User: What surface of the target, a bacterial PaaI family thioesterase, does this nanobody cover?

Target sequence: VSAEKCQLTLTVKDVHKQPYGLVHGGLNGVLIETACSLGANENVPENTFAVGIDLQVNHLRSVHDGSLTVIATPDHSGKTLQVWEAKIYNADHQLTSVGRCTLTNK

Starting nanobody: QVQLVESGGGLVQAGGSLRLSCAASGILDDFAYTAWYRQDPGKQRALVARITPLEIVQYDDSVKGRFTISRDNAKNTVHLQMNSLKPEDTAVYYCNAPDAETRPQYWGQGTQVTVSS

In silico complex, binder last:
Amino acid sequence: VSAEKCQLTLTVKDVHKQPYGLVHGGLNGVLIETACSLGANENVPENTFAVGIDLQVNHLRSVHDGSLTVIATPDHSGKTLQVWEAKIYNADHQLTSVGRCTLTNK
Amino acid sequence: QVQLVESGGGLVQAGGSLRLSCAASGILDDFAYTAWYRQDPGKQRALVARITPLEIVQYDDSVKGRFTISRDNAKNTVHLQMNSLKPEDTAVYYCNAPDAETRPQYWGQGTQVTVSS
């Protein structure tokens, strides 16, 4: 983790799936916002924090099982606002989702 | 308020394993994440691994493939399984968690891990 990149992983388990066995689309949102938020919070002064105010997600490929890797990078790191983008890859390095998160520094 | 207590540190030979535990007095799901940091003498604390309530995990590149972070809600603990230990893993390891509703960070007292060559 650094102010320039946040990488997270998730091993898919039953708790992440909808009843018919596919990973919930909403999980992409959780992964993207988590990665963007953790990265953004490396860019704030002591006793301040970044809070997400906008989240955009594209769901590109369905997921059944295996590992997901989320990589978030900053697009803008200002005093008041940060914008981060993130990409999710499956174990075969195929892109499964992309997104963007706007955060406000508080 | 919230207390975090680490255990499981000790002396081990290179190539060996240790399992660290962090017991929390608060409910783990109320934290945004629980993390392990380590500190070399004279340096700042550095992130080793982090886990969220949904088990989204993050590792420092130097420990990927060797360390595994996990959580046990029944015991309200977070664990760090450290395998293939190297002398450069020698450090004081701290458990850390932020308050889910606010930014305050909670830290444990630390547990020493020493890896001999």

Advisor: It covers a strand running through the target's Gln7, Leu8 and Thr9, the neighboring helical surface around Leu31 and Leu38, and a patch at Phe49. CDR2 supplies most of the contact, with help from CDR1 and CDR3. Numbering is sequential along each chain, with no antibody scheme. All structures and binding effects here are model predictions, so experiments could show otherwise.

User: The first candidate carries I56A. True or false: it binds about as well as the starting design?

Advisor: False; it is predicted to bind better, and becomes the working design. In CDR2, Ile56 rests against the target's Leu8 and Leu31. Ala56 keeps Leu8 and trades Leu31 for Leu10, while the binder's Leu54 settles against the target's His16. The smaller side chain probably lets the loop sit more comfortably.

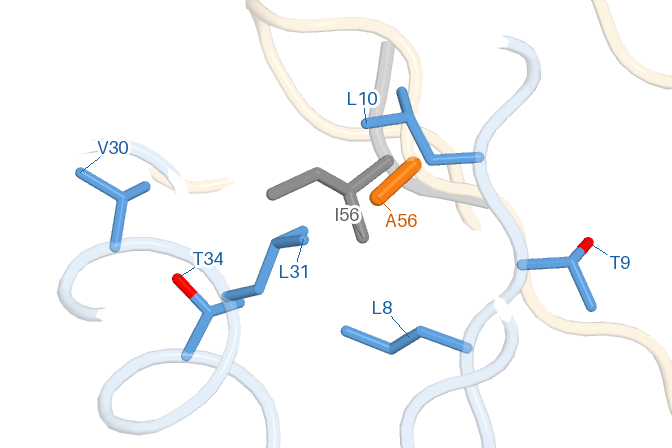
I56A near the target's Leu8, Leu10 and Leu31, with the old side chain gray, the new one orange and target residues blue. Throughout, dashed lines are the polar contacts of just the one model drawn; some don't hold up in repeat predictions, and the text doesn't count them.

User: Does L54E/V57F/R103H hold the target more tightly?

Advisor: Seemingly not; its predicted grip stays similar, so the working design stands. Glu54 keeps the backbone hydrogen bond to the target's His16 but leans on Leu27 and Val30 instead. Phe57 and His103 preserve contacts with the target's Thr9 and Phe49, and the binder's Gln58 gains a hydrogen bond to the Gln7 backbone, all without net benefit.

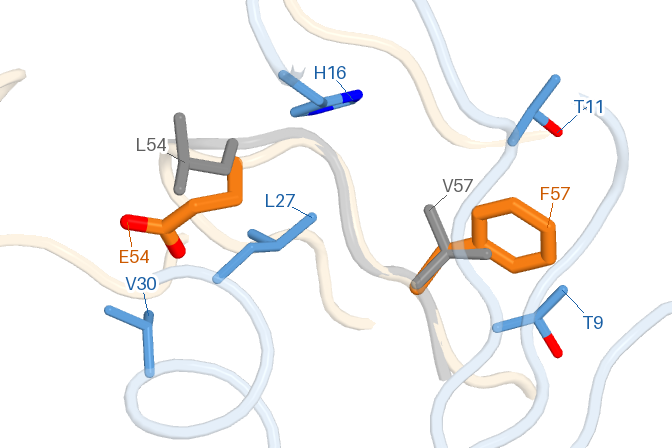
L54E and V57F near the target's Thr9, His16, Leu27 and Val30.

User: I'm worried L54D/V57T/E101L might wreck binding. Should I be?

Advisor: Yes, predicted binding is far worse. The binder's Leu54 and Val57 normally engage the target's His16 and Thr9, while Glu101 only skims Phe49 and Val51. This candidate cannot be placed reliably, so contacts cannot show which substitution is responsible.

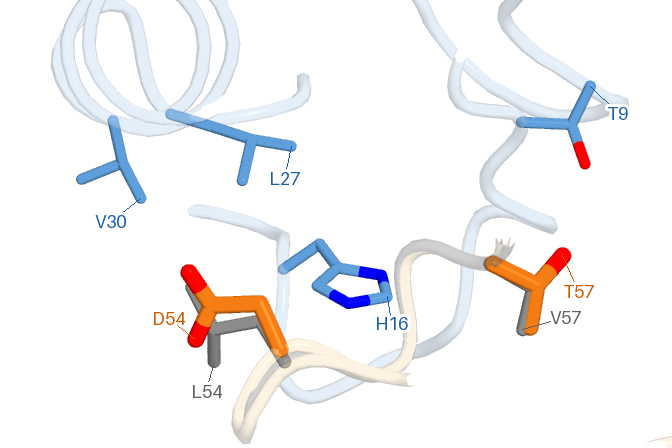
L54D and V57T laid onto the earlier design's pose, near the target's Thr9, His16, Leu27 and Val30.

User: Is V57F/A100K/R103H enhancing, neutral or detrimental for affinity?

Advisor: Enhancing, by prediction, and all three enter the working design. Phe57 still pairs backbone to backbone with the target's Thr9, and His103 takes over against Phe49. The binder's Gln58 bonds to the Gln7 backbone but leaves Val1, and Leu54 no longer leans on His16. Lys100, like the alanine before it, makes no lasting contact. Since V57F/R103H also appears in the neutral candidate, the contacts do not clearly explain the gain.

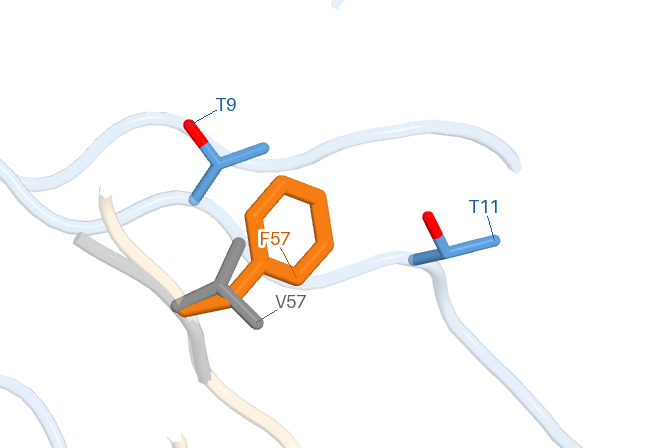
V57F beside the target's Thr9 and Thr11.

User: Were the binder to carry Y33H, how would it fare?

Advisor: Likely far worse than the working design. Tyr33 in CDR1 lies against the target's Leu38, whereas His33 only grazes the target's Thr34. The binder's Phe57 also loses its packing against Thr9, and new contacts with Val1 and Leu10 do not compensate. A smaller, more polar ring probably covers the leucine poorly.

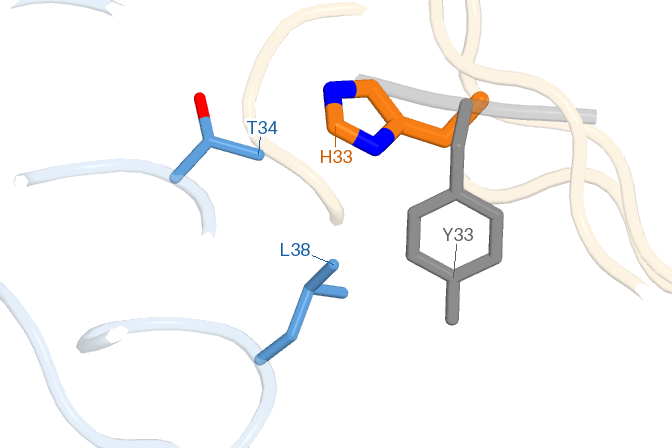
Y33H near the target's Thr34 and Leu38.

User: True or false: T34V in the binder leaves binding about the same?

Advisor: True, as modelled, and it is not carried forward. Neither threonine nor the similarly shaped valine at this CDR1 position makes steady contact with the target.

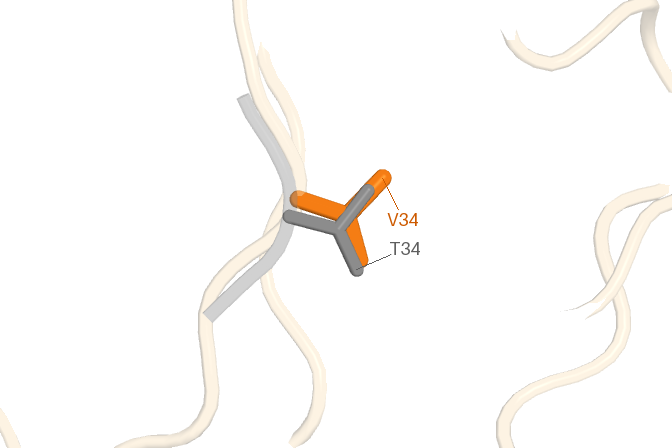
T34V, with no target residue close enough to be drawn.

User: Does R50F/T52S/Q58M tighten the grip?

Advisor: Seemingly not; the predicted grip loosens. In CDR2, Phe50 extends Arg50's contact with the target's Leu38 to Leu8 and Thr34, while Ser52 loses a faint touch on that threonine. Met58 reaches Val1 and Leu8 but cannot make glutamine's hydrogen bond to Gln7, and the binder's Ala56 leaves Leu8. The added hydrophobic contact apparently fails to offset the losses.

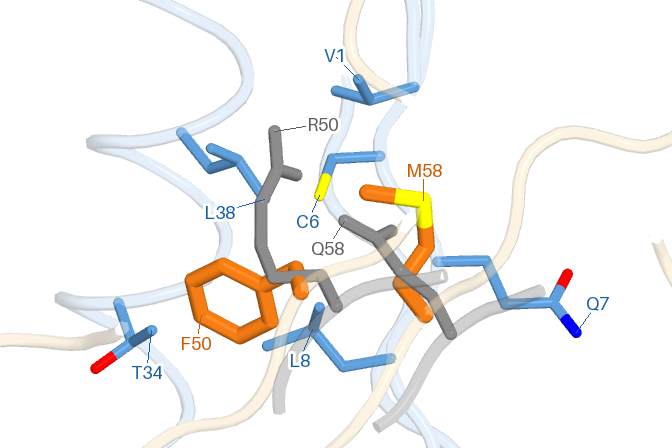
Q58M and R50F near the target's Val1, Gln7, Leu8, Thr34 and Leu38.

User: Should I worry about R50L/E55R/T102N?

Advisor: Yes, binding is predicted to worsen greatly. Leu50 gives up the target's Leu38, and Arg55 removes Glu55's salt bridge with the target's Lys13, putting a positive charge where a negative one fits. The binder's Gln58 shifts from Gln7 and Leu8 to Val1. Asn102 in CDR3 gains a hydrogen bond to the target's Asn41, but the losses in CDR2 plausibly outweigh it.

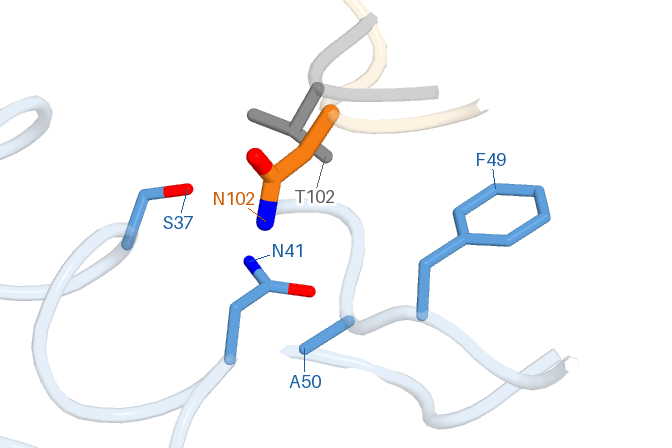
T102N near the target's Ser37, Asn41 and Phe49.

User: How would you classify T34V/F57T/T102N?

Advisor: Detrimental, in the predictions. Thr57 keeps the backbone pairing with the target's Thr9 but exchanges phenylalanine's packing for another hydrogen bond, and Asn102 bonds to the target's Ser37. Because T34V alone is neutral, suspicion falls on the other two. New hydrogen bonds may not repay the cost of taking polar groups out of water.

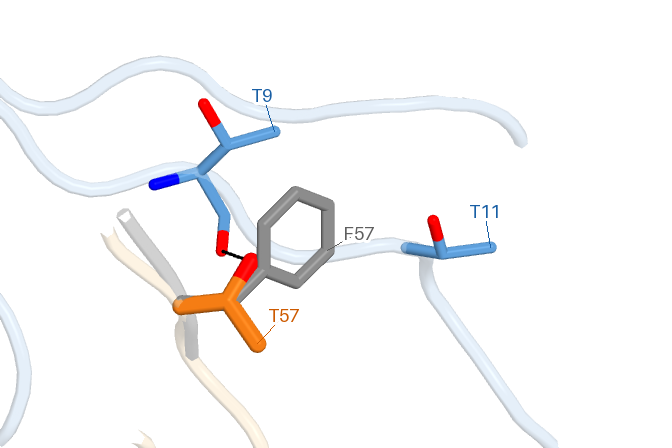
F57T beside the target's Thr9 and Thr11.

User: How would Y33F/L54K/H103Y fare against the working design?

Advisor: Far worse, the model suggests. The substituted positions ordinarily meet the target's Leu38, His16 and Phe49, so all three CDRs change at once. No dependable binding arrangement emerges, leaving the cause unresolved.

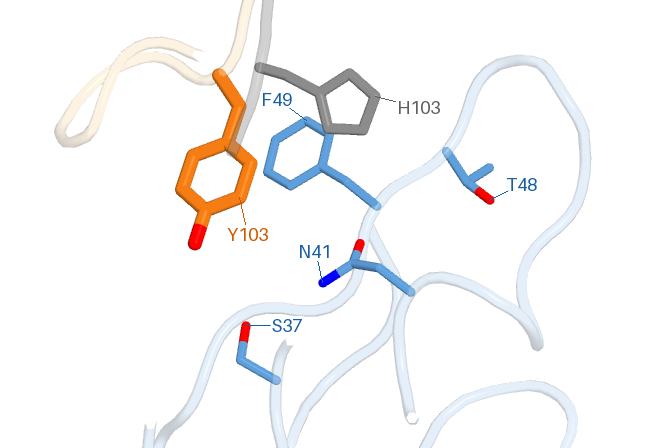
H103Y laid onto the earlier design's pose, near the target's Ser37, Asn41 and Phe49.

User: T52S/L54G/A56K binds about as well as the working design. True or false?

Advisor: False; it is expected to bind far worse, and its placement is too uncertain to read contacts from. Ala56 sits against the target's Leu8, where a long, charged lysine could be hard to accommodate. Glycine might also loosen the loop that bonds to the target's His16, though neither idea is tested separately.

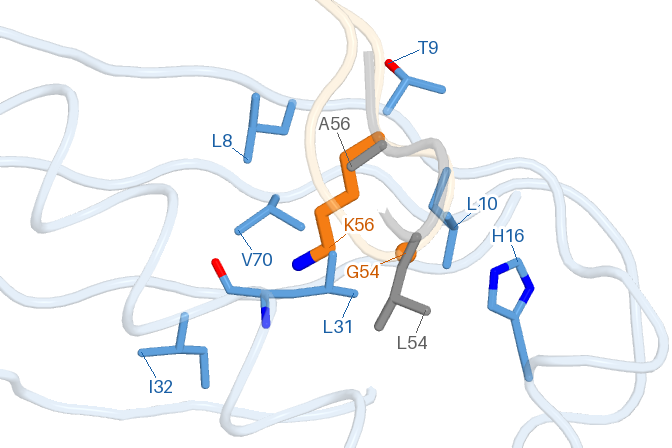
A56K and L54G laid onto the earlier design's pose, near the target's Leu8, Leu10, His16 and Leu31.

User: Does R50F/L54I/E55D hold on more tightly?

Advisor: Seemingly not; its predicted hold is much weaker. Yet Asp55 retains the salt bridge with the target's Lys13, and Ile54 keeps the His16 bond while adding Leu27, Val30 and Leu31. Phe50 spreads from Leu38 to Val1 and Leu8, as the binder's Gln58 loses Leu8. The ring may crowd Gln58, but the contacts hardly account for so large a drop.

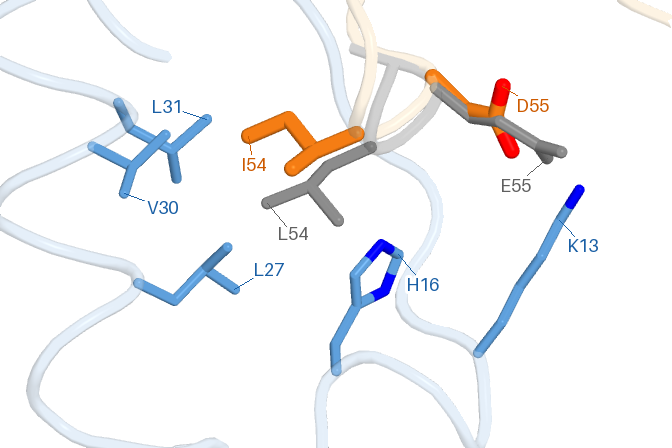
L54I and E55D near the target's Lys13, His16, Leu27, Val30 and Leu31.

User: Could A32Q/L54E/P104E wreck binding?

Advisor: No, it is predicted to enhance it, and all three join the working design. Glu54 keeps the backbone bond to the target's His16 and adds contact with Leu27 and Val30, presumably through its methylene groups. The binder's Ala56 regains Leu10, and His103 reaches Val51. Positions 32 and 104 have no steady target contact before or after, but could shape their loops. L54E also belongs to an earlier neutral combination, so it cannot take sole credit.

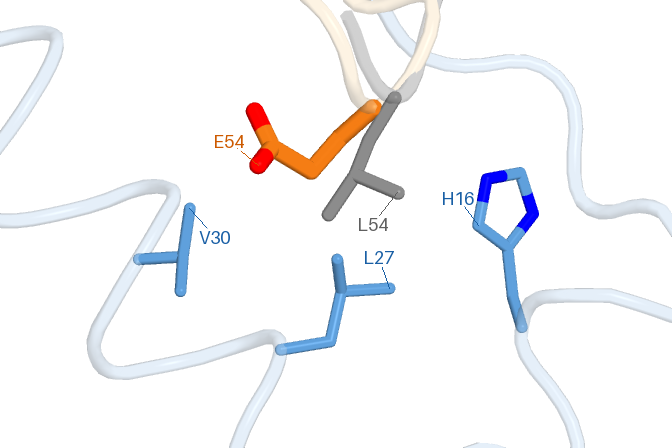
L54E near the target's His16, Leu27 and Val30.

User: Enhancing, neutral or detrimental: R50F/E55D/A56V?

Advisor: Strongly detrimental, as computed. The binder shifts on the target. Phe50 adds the target's Leu8 and Thr34, Val56 trades Leu8 for Leu31, and Asp55 loses the Lys13 salt bridge. The binder's Phe57 and Gln58 lose their hydrogen bonds to Thr9 and Gln7, despite new contacts elsewhere. Extra bulk at 50 and 56 may push CDR2 off that strand.

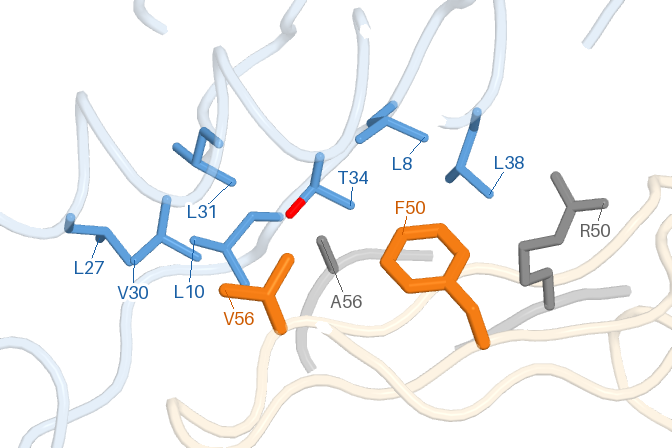
A56V and R50F near the target's Leu8, Leu10, Leu31, Thr34 and Leu38.

User: Were the binder to carry D30N/A56I/F57T, how would it compare?

Advisor: Likely far worse. Ile56 exchanges the target's Leu10 for Leu31 and Thr34, and Thr57 again swaps packing against Thr9 for a hydrogen bond. Position 30 stays clear of the target. The binder's Glu54, Gln58 and His103 lose Leu27, Gln7 and Val51, respectively. This fits the earlier preference for alanine at 56, though F57T may contribute.

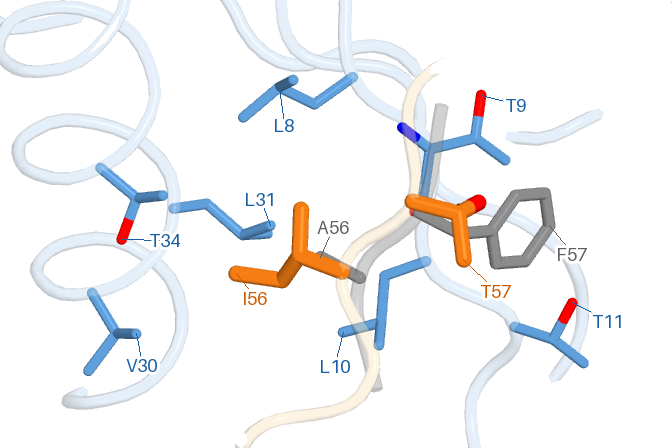
A56I and F57T near the target's Leu8, Thr9, Leu10, Leu31 and Thr34.

User: True or false: R50Y and the working design bind about equally?

Advisor: False; predicted binding is far worse. Tyr50 keeps the target's Leu38, adds Val1 and Leu8, and hydrogen bonds to the Gln7 backbone. Meanwhile the binder's Gln58 loses both Gln7 and Leu8. The ring seems to displace a useful neighbor, and this lone substitution shows that even an aromatic with plenty of contacts can be a poor exchange for arginine.

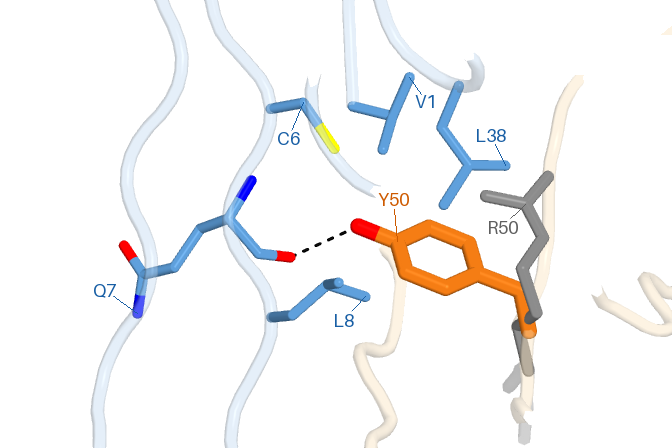
R50Y near the target's Val1, Gln7, Leu8 and Leu38.

User: Does Y33F/R50Y/E55K grip more tightly?

Advisor: Seemingly not; the predicted grip is far weaker, with no trustworthy placement. R50Y is already damaging alone, Y33F alters the other residue covering the target's Leu38, and E55K puts a like charge where the partner of the target's Lys13 belongs. Their separate shares are unknown.

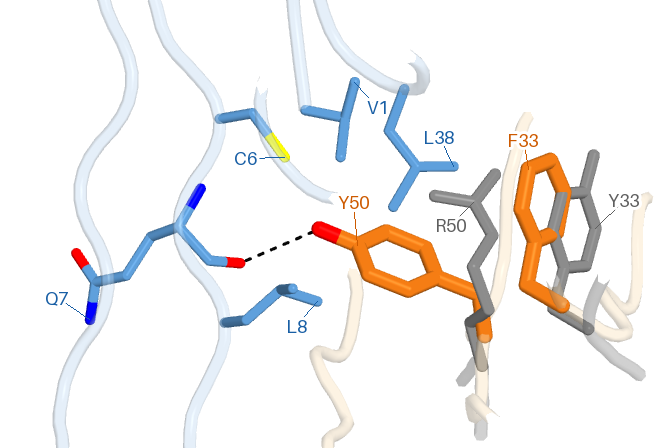
R50Y and Y33F near the target's Gln7, Leu8 and Leu38.

User: Should Y33N worry me?

Advisor: Yes, binding is predicted to worsen. Asn33 only brushes the target's Thr34 and Leu38, where tyrosine makes firm contact with the leucine. As with histidine, a shorter polar side chain seems unable to cover that hydrophobic spot.

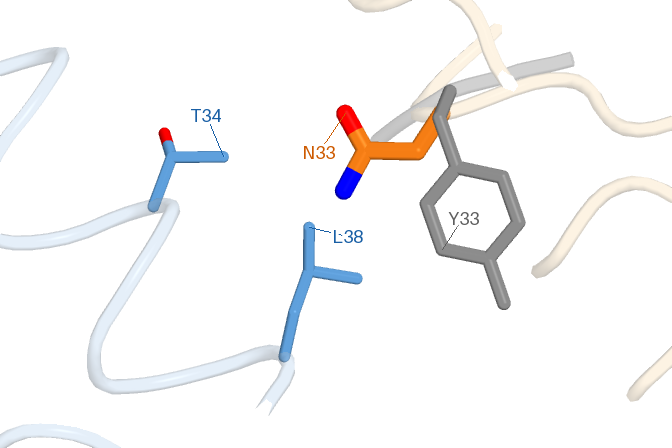
Y33N near the target's Thr34 and Leu38.

User: Which design comes out best overall?

Advisor: The one carrying A32Q/L54E/I56A/V57F/A100K/R103H/P104E. It is predicted to bind far better than the start, with a confidently modelled interface.

Final sequence: QVQLVESGGGLVQAGGSLRLSCAASGILDDFQYTAWYRQDPGKQRALVARITPEEAFQYDDSVKGRFTISRDNAKNTVHLQMNSLKPEDTAVYYCNAPDKETHEQYWGQGTQVTVSS

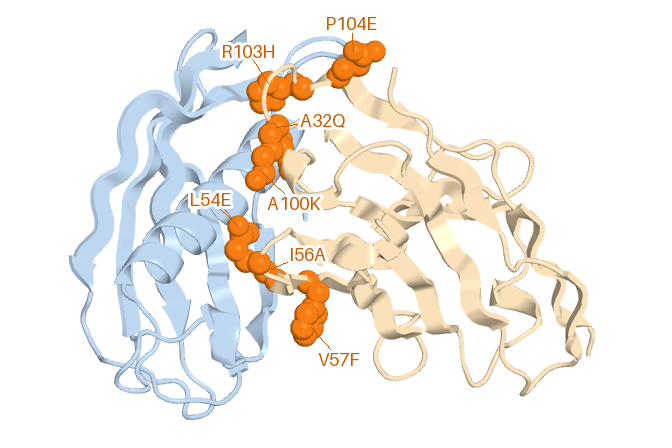
The whole final complex, with the target pale blue, the binder pale orange and side chains that differ from the start as orange spheres.

User: What does this target want from a binder?

Advisor: The predictions favor a CDR2 seated closely along the target's strand. The binder's Phe57 pairs with and rests against Thr9, Gln58 bonds to the Gln7 backbone, and a small Ala56 fits against Leu8 and Leu10. Glu55 answers the target's Lys13, while Glu54 bonds through its backbone to His16 and lies against Leu27 and Val30. The binder's Tyr33 and Arg50 cover Leu38, and His103 meets Phe49 and Val51.

The firmest evidence, from single substitutions, favors alanine over isoleucine at 56, arginine over tyrosine at 50, and tyrosine over histidine or asparagine at 33. Combinations also argue, less directly, against other hydrophobic replacements at 50, bulk at 56, positive charge at 55 and threonine at 57. Above all, the predictions favor preserving the fit of CDR2 over adding contacts that disturb it.